Student: How does a nanobody grip a site that mixes greasy and charged groups? The target is an outer membrane protein with a beta-barrel domain, from Cyclobacteriaceae, and its site combines aromatic and aliphatic side chains on the strands with serines and acidic residues in the loops.

The target sequence: MRYILILFFGLVSFGQAFSQVQVGVYHSGLSSQVGVGTNIEKKFFGEIRFLATDRLELDFGAEAIGQYNFYQSEWYNLHGGLMIGYYGDGAVGLPFGATIKPISAFQRLGILMEATPYILSDQFFLRGNIGLRMRLGGD

The starting nanobody: EVQLVESGGGLVQTGGSLRLSCTASGSLSNLYKMGWYRQVPGTQYELVAGITRSGVTNYEDSVKGRFTISRDNAKNTLYLQMNSLKPEDTGMYYCAGRPDIDDPASWGQGTQVTVSS

Co-folded model of the target and the binder:
């Protein structure tokens, strides 16, 4: 109980310091991901993602992502950036994606569609993500 | 698709040693992560030991200090050195590997290890 309360108060305090925090849940291939990031409506935004496989051989990874919104509109944003990942070995990638905002009255909710060419242990891969993201906190 | 074939299983007495081998049909260097799994009849698979492409290893607690995973790229082979064997190590041992975190694992057909008295 003590550690849960400490974690909860820590997360609440951290969220208040960042008035526009974004969270997301994504899926690609055989992995599921959760992300926490900064305001996706800024020209530059960042995200940390944690990945886990959904197969019997459970495996985990983490990614740090920085992105640039090179086009923004009421209905969608287009963004691209840099990913550094660790899945036991290191990875580097170039995520490109769109965040679609399908509800004009509730633009905090977005649908991510993203493609990431990346190198993992000197091998080239292409990963596609789809998922939901939501901006938390203030306006 | 990579085909994996295990060998080196057999019957051994408690305290003995075995060396399992897993040979790939393609290059082993194409697999980001490889490992050995075992199954005691009537139970689920459990990871025994894993190794990443860069050489980072991990082991199940019950085998630490007794088992050693390694890879030999020149022979295209993954090894599991099993020392100080116990009857509870008895089971079917499988080699598995994947090219990427998002790709399905390839599995071998397994090799039987039996540890007696």
């Amino acid at each position: 109980m003590r550690y849960i309360l400490i974690l909860f108060f820590g997360l609440v305090s951290f969220g208040q310091a960042f008035s526009q925090v974004q969270v997301g849940v994504y899926h690609s291939g055989l992995s599921s991901q959760v992300g926490v990031g900064t305001n996706i409506e800024k020209k530059f935004f960042g995200e940390i993602r944690f990945l886990a496989t959904d197969r019997l051989e459970l495996d985990f990874g983490a990614e740090a992502i920085g992105q640039y919104n090179f086009y923004q509109s009421e209905w969608y944003n287009l963004h691209g950036g840099l990913m550094i990942g660790y899945y036991g070995d290191g990875a580097v990638g170039l995520p490109f994606g769109a965040t679609i905002k399908p509800i004009s009255a509730f633009q905090r909710l977005g649908i991510l569609m993203e493609a990431t060419p990346y190198i993992l242990s000197d091998q080239f891969f292409l990963r596609g993500n789809i998922g939901l993201r939501m901006r938390l906190g203030g306006d | 698709e990579v085909q994996l074939v295990e060998s080196g299983g057999g019957l051994v007495q408690t305290g003995g040693s075995l060396r399992l081998s897993c040979t790939a049909s393609g290059s082993l260097s194409n697999l980001y992560k490889m490992g050995w799994y075992r199954q005691v009849p009537g139970t689920q698979y459990e990871l025994v030991a894993g190794i990443t492409r860069s050489g980072v290893t991990n082991y199940e607690d019950s085998v630490k200090g007794r088992f050693t995973i390694s890879r030999d790229n020149a022979k295209n082979t993954l090894y599991l050195q099993m020392n100080s064997l116990k009857p509870e190590d008895t089971g079917m041992y499988y080699c598995a590997g994947r090219p990427d975190i998002d790709d399905p694992a390839s599995w071998g057909q397994g090799t039987q290890v039996t540890v007696s008295s």

Tutor: It has to cover nonpolar surface while giving any buried polar group a partner. All the structures and binding outcomes here are computed, with nothing measured at the bench. Numbering is sequential along each chain, with no antibody scheme. Swaps are always in the nanobody, and each variant is compared with the template, the best design so far.

Student: What happens with Arg53 to Asn and Asp103 to Phe?

Tutor: Predicted binding is essentially unchanged, so the template stays. In CDR2, Asn53 still rests against target Ser121 but lacks arginine's hydrogen bond to its backbone. In CDR3, Phe103 gains packing on target Phe125, while Asp102 loses some packing. The gains and losses may cancel.

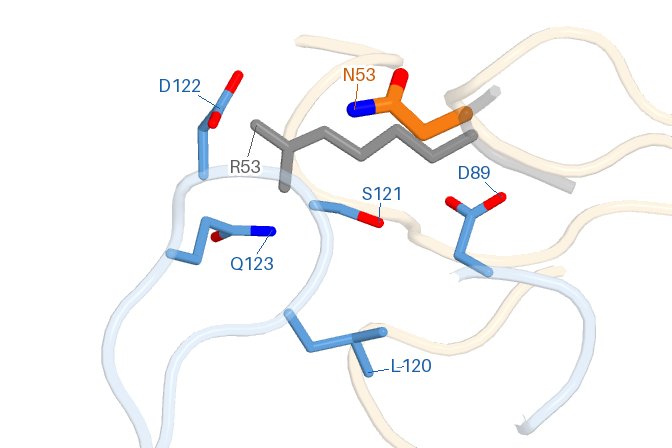
Arg53 to Asn near target Ser121 and Gln123, with the old side chain gray, the new one orange and target residues blue. Throughout, dashed lines are the polar contacts of just the one model drawn; the text goes by what most predictions agree on, which may be fewer bonds.

Student: And Val56 to Ile, Arg98 to Tyr and Asp102 to Glu?

Tutor: This variant is predicted to bind more weakly, with no reliable placement on the target. Arg98 in CDR3 forms a salt bridge with target Glu57, which tyrosine cannot do. Asp102 hydrogen-bonds to target Ser28 and Ser31, where glutamate may be too long. Val56 only grazes the target.

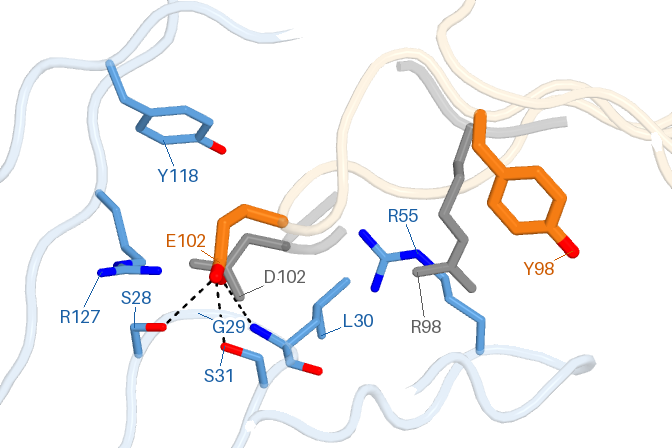
Asp102 to Glu and Arg98 to Tyr, with target Ser28, Ser31 and Arg127.

Student: What about Tyr32 to Leu, Asp100 to Tyr and Asp102 to Asn?

Tutor: Predicted binding is reduced, and the pose is uncertain. Tyr32 in CDR1 hydrogen-bonds to target Asp59 and the Tyr87 backbone, which a leucine side chain cannot do. Asp100 bonds to target Tyr118, and Asp102 lies against target Arg127, so removing both charges may also hurt.

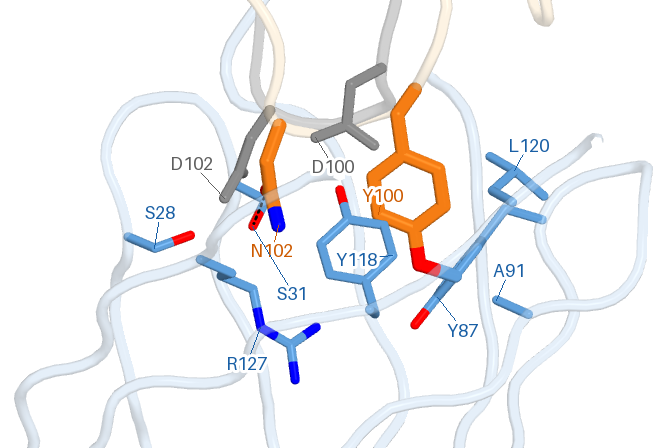
Asp102 to Asn and Asp100 to Tyr, with target Ser31, Tyr118 and Arg127.

Student: Thr52 to Arg, Ser54 to Tyr and Ile101 to Leu?

Tutor: The modelled interaction gets weaker, leaving no trustworthy pose. Thr52 and Ser54 both hydrogen-bond to target Asp89 through small hydroxyl side chains, and Ile101 fits against target Thr53 and Tyr87. Added bulk or altered branching could disturb either patch.

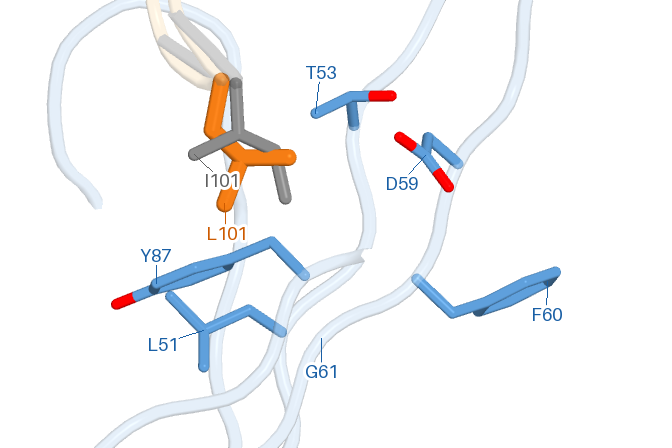
Ile101 to Leu beside target Thr53 and Tyr87.

Student: How do Lys33 to Met, Asp100 to Trp and Asp102 to Leu fare?

Tutor: They are predicted to impair binding, and the model finds no convincing arrangement. Hydrophobic side chains cannot reproduce Lys33's salt bridge to target Asp59 or Asp102's bonds to the target serines, which plausibly outweighs any extra packing.

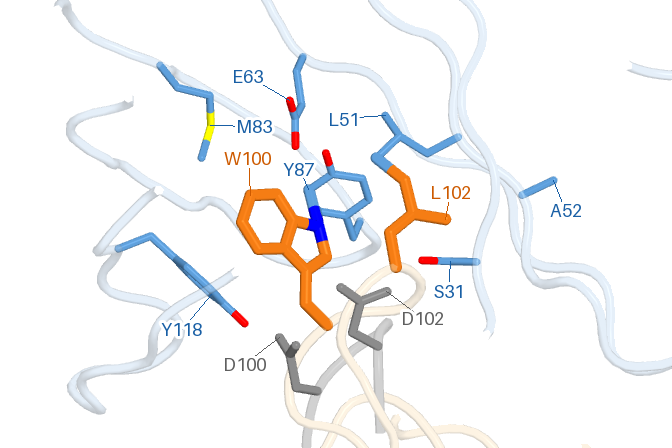
Asp102 to Leu and Asp100 to Trp, with target Ser31, Tyr87 and Tyr118.

Student: What do Asn30 to Glu and Ser54 to Lys do?

Tutor: Predicted binding is improved, and this becomes the template. Glu30 gives up asparagine's hydrogen bond to target Gln123. Lys54 keeps a backbone bond to target Asp89, lies along Ser121 and reaches Asp122 for a salt bridge. A long cation suits these acidic loops, although the pair shares the credit.

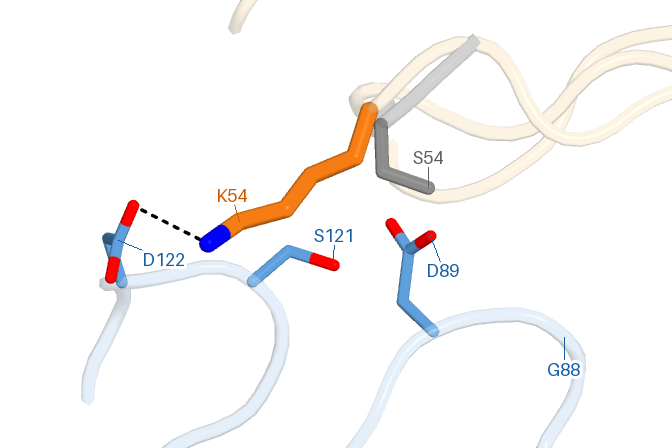
Ser54 to Lys among target Asp89, Ser121 and Asp122.

Student: Ser29 to Asp, Tyr32 to Phe and Thr52 to Ile?

Tutor: By the model, this variant is far less likely to bind, and its placement is unreliable. Ser29 hardly meets the target, but the other swaps remove hydroxyls from residues bonded to target Asp59 and Asp89, perhaps leaving those acids without partners.

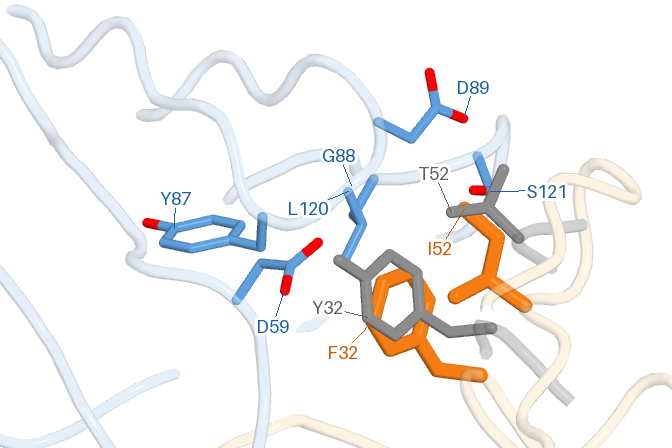
Tyr32 to Phe and Thr52 to Ile, with target Asp59, Tyr87 and Asp89.

Student: What about Arg98 to Pro with Asp103 to Asn?

Tutor: Predicted binding is greatly reduced, with no dependable pose. In this template Arg98 merely brushes target Thr53 and Leu56, and Asp103 brushes target Leu30, so contacts don't explain it. Proline might distort CDR3.

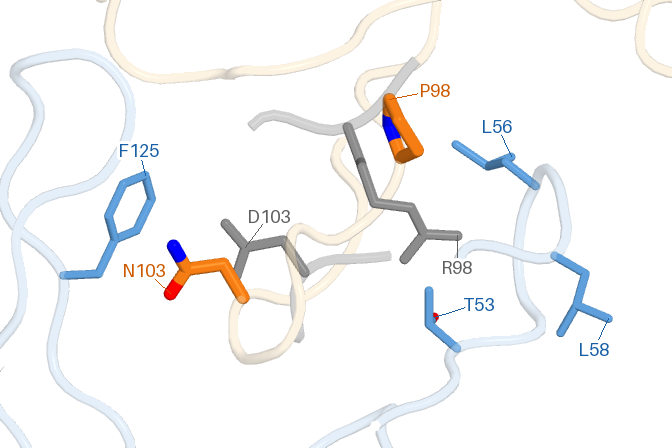
Arg98 to Pro and Asp103 to Asn, with target Thr53, Leu56 and Phe125.

Student: And Ser29 to Thr with Arg98 to Trp?

Tutor: The modelled interaction gets much weaker, and the pose is again doubtful. Neither original residue makes much contact. Tyrosine, proline and tryptophan at 98 all accompany losses, so arginine's charge or its support of the loop may matter.

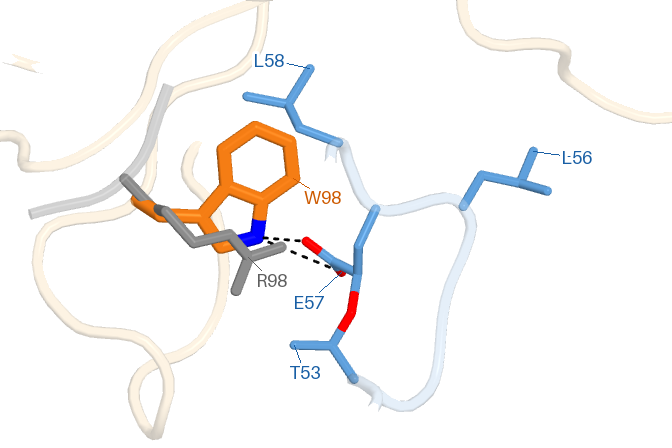
Arg98 to Trp near target Thr53, Leu56 and Glu57.

Student: Lys33 to Tyr, Lys54 to Arg and Ala105 to Val?

Tutor: These are predicted to impair binding severely, leaving no credible pose. Losing Lys33's salt bridge to target Asp59 is the likeliest cause, since arginine keeps the charge that Lys54 offers target Asp122, and Ala105 is peripheral.

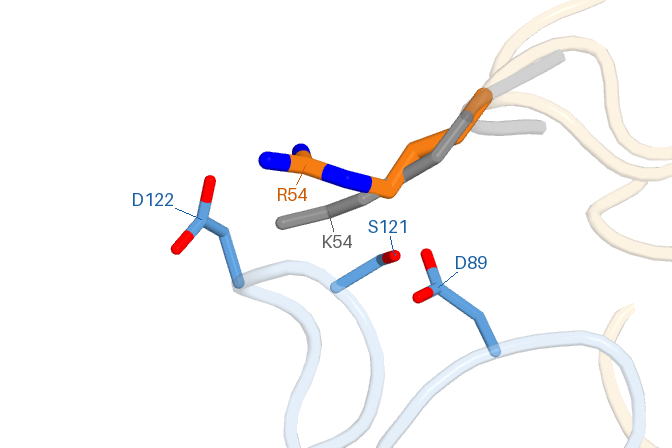
Lys54 to Arg beside target Asp89, Ser121 and Asp122.

Student: How about Tyr32 to Lys, Thr52 to Glu and Arg53 to Asn?

Tutor: This variant is predicted to bind far more tightly and becomes the template. The pose shifts. Lys32 gives up tyrosine's bond to target Asp59, lays its chain across target Tyr87, Leu120 and Ser121, and bonds to Gln123. Glu52 leaves target Asp89 to hydrogen-bond with Tyr86. Asn53 now bonds to target Asp89 and Ser121 and pairs backbone to backbone with Gly88. Lys54 loses its bridge to target Asp122, but Lys33 gains a bond to the target's Phe60 backbone. Asn53 appeared earlier without a net gain, so the combination probably matters.

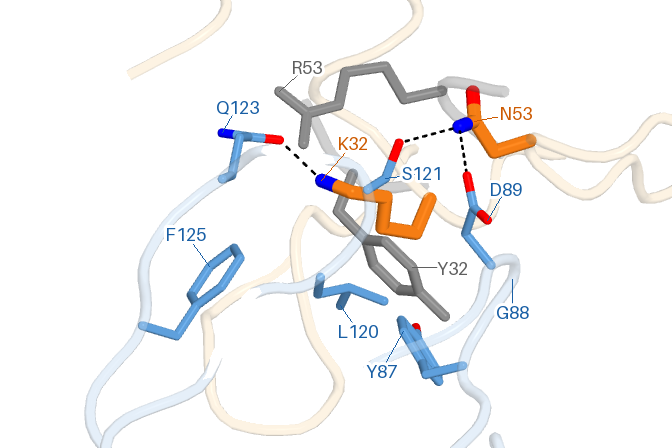
Tyr32 to Lys and Arg53 to Asn, with target Tyr87, Gly88, Asp89 and Gln123.

Student: What happens with Glu30 to Asn, Lys32 to Tyr and Glu52 to Thr?

Tutor: Predicted binding is sharply reduced. These restore starting residues, and the pose moves again: Tyr32 returns to target Asp59, Thr52 to target Asp89, and Asn30 bonds through its backbone to target Gln123. Glu52's bond to target Tyr86 and Lys33's to Phe60 disappear. Asn53 is still present, so it seems insufficient by itself.

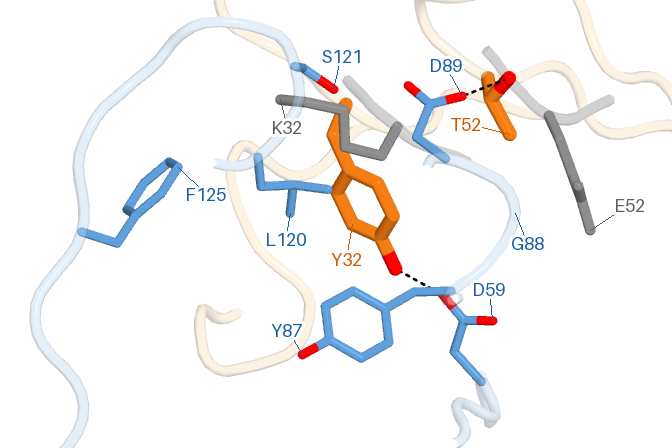
Lys32 to Tyr and Glu52 to Thr, with target Asp59, Tyr87 and Asp89.

Student: Glu52 to Asp and Pro99 to Arg?

Tutor: The modelled interaction gets weaker. Asp52 holds no lasting contact, probably being too short to reach target Tyr86. Arg99 keeps proline's packing on target Phe125 and adds a bond to Gln123, but the pose shifts and Lys32 trades its packing for a salt bridge to target Asp59. New polar contacts need not mean a better fit.

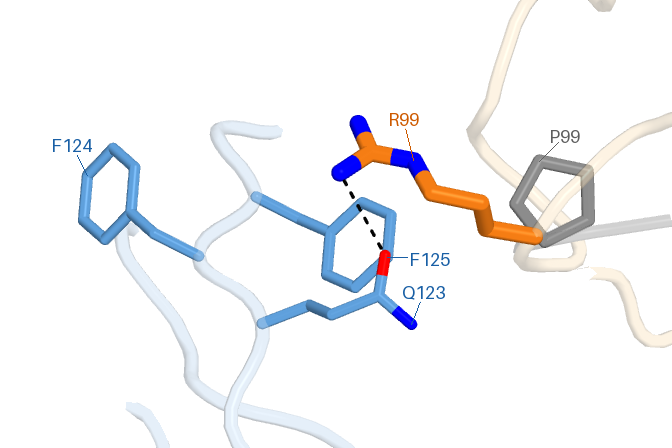
Pro99 to Arg beside target Gln123 and Phe125.

Student: And Asp100 to Gly with Asp102 to Ser?

Tutor: The variant is much less likely to bind, by the model, and has no reliable pose. In this template both aspartates form salt bridges with target Arg127, alongside their bonds to Tyr118 and the serines. Small neutral residues presumably cannot sustain that network.

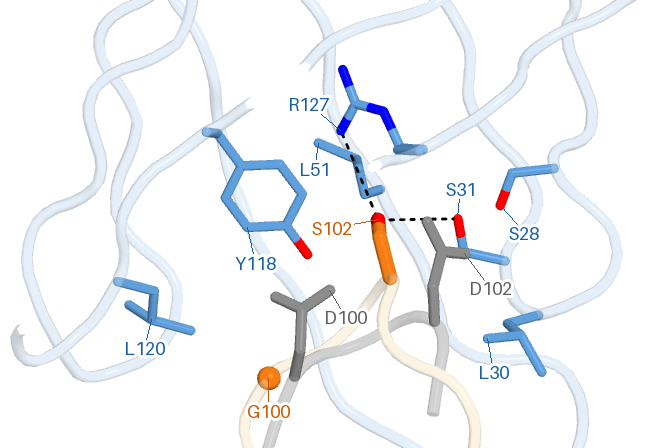
Asp100 to Gly and Asp102 to Ser, with target Ser31, Tyr118 and Arg127.

Student: What about Ser29 to His, Lys54 to Arg and Asp103 to Lys?

Tutor: They are predicted to improve binding, and all enter the template. His29 hydrogen-bonds to target Asp122, where serine only grazed Gln123. Arg54 keeps lysine's salt bridge to target Asp89 and adds packing on Tyr86. Lys103 settles against target Phe125 as Pro99 leaves it. Arg54 also appeared in a losing variant, so its other swaps or its different pose probably explain that loss.

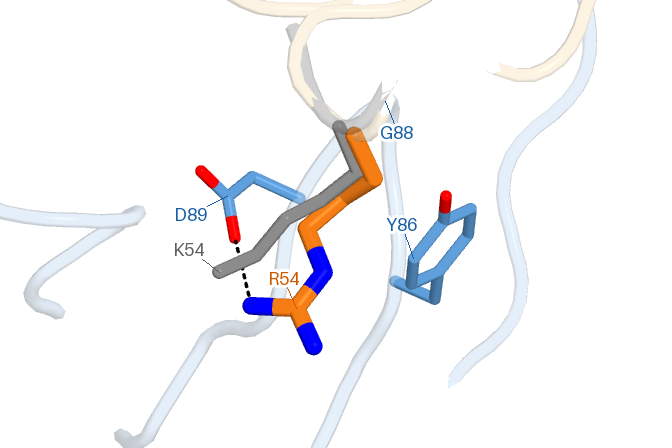
Lys54 to Arg, with target Tyr86, Gly88 and Asp89.

Student: Asp102 to Thr and Pro104 to Val?

Tutor: Predicted binding is heavily reduced, and the placement is uncertain. Threonine cannot replace Asp102's salt bridge to target Arg127, and it is unlikely to match the bonds to Ser28, Ser31 and nearby backbone. Pro104 rests on target Leu30 and may also stiffen CDR3.

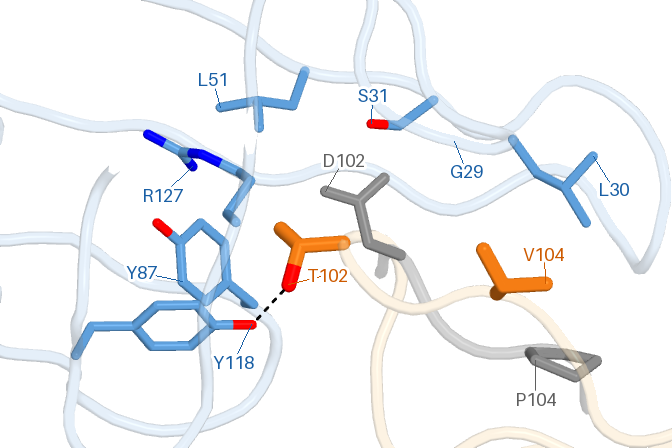
Asp102 to Thr and Pro104 to Val, with target Leu30, Ser31 and Arg127.

Student: How do Glu52 to Gln, Asp100 to Phe and Ile101 to Ala fare?

Tutor: The modelled interaction gets far weaker, with no convincing pose. Ile101 nestles among target Leu51, Ala52, Phe60 and Tyr87, where alanine would leave a gap. Phenylalanine cannot keep Asp100's bond to target Tyr118, and glutamine may bond less well to target Tyr86.

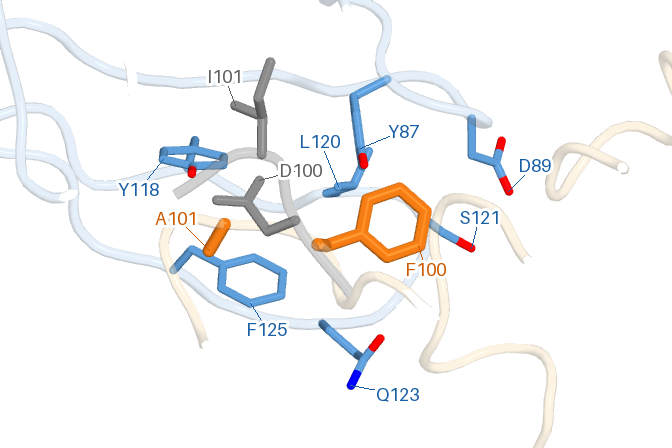
Ile101 to Ala and Asp100 to Phe, laid onto the template's pose, with target Tyr87, Tyr118 and Phe125.

Student: And Glu52 to Gln with Arg54 to Glu?

Tutor: This variant is predicted to bind much more weakly, and its pose is unreliable. Glu54 would put a negative charge where arginine pairs with target Asp89, so repulsion is plausible. Glutamine also removes the charge from Glu52's bond to target Tyr86.

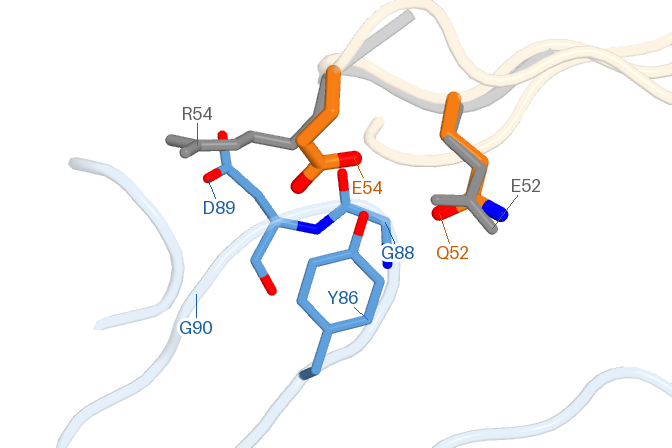
Arg54 to Glu and Glu52 to Gln, laid onto the template's pose, with target Tyr86 and Asp89.

Student: Which design is best overall?

Tutor: The template carrying His29, Glu30, Lys32, Glu52, Asn53, Arg54 and Lys103. It is predicted to bind far more tightly than the start, with a confidently modelled interface.

Its sequence: EVQLVESGGGLVQTGGSLRLSCTASGSLHELKKMGWYRQVPGTQYELVAGIENRGVTNYEDSVKGRFTISRDNAKNTLYLQMNSLKPEDTGMYYCAGRPDIDKPASWGQGTQVTVSS

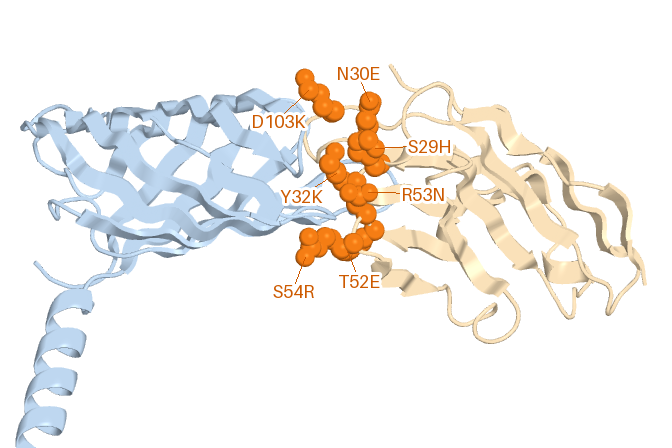
The whole final complex, with the target pale blue, the nanobody pale orange and side chains that differ from the start as orange spheres.

Student: So what does this target want from a binder?

Tutor: Every variant combines swaps, so preferences at single positions are inferences. In CDR3, the predictions favor a hydrophobic Ile101 against the patch around target Phe60 and Tyr87, flanked by short acids: Asp100 for target Tyr118, and Asp102 for target Ser28, Ser31 and Arg127.

They favor cations facing the target's acids, with Lys33 and Arg98 at Asp59 and Arg54 at Asp89. Around that core, they favor Lys32's long chain across target Tyr87 and Leu120, Glu52's reach to target Tyr86, a compact polar Asn53 by target Gly88, and His29 bonding to target Asp122.

They argue against replacing the aspartates at 100 and 102, removing the charge at 33 or 98, shrinking 101, shortening or neutralizing Glu52, and placing an acid at 54.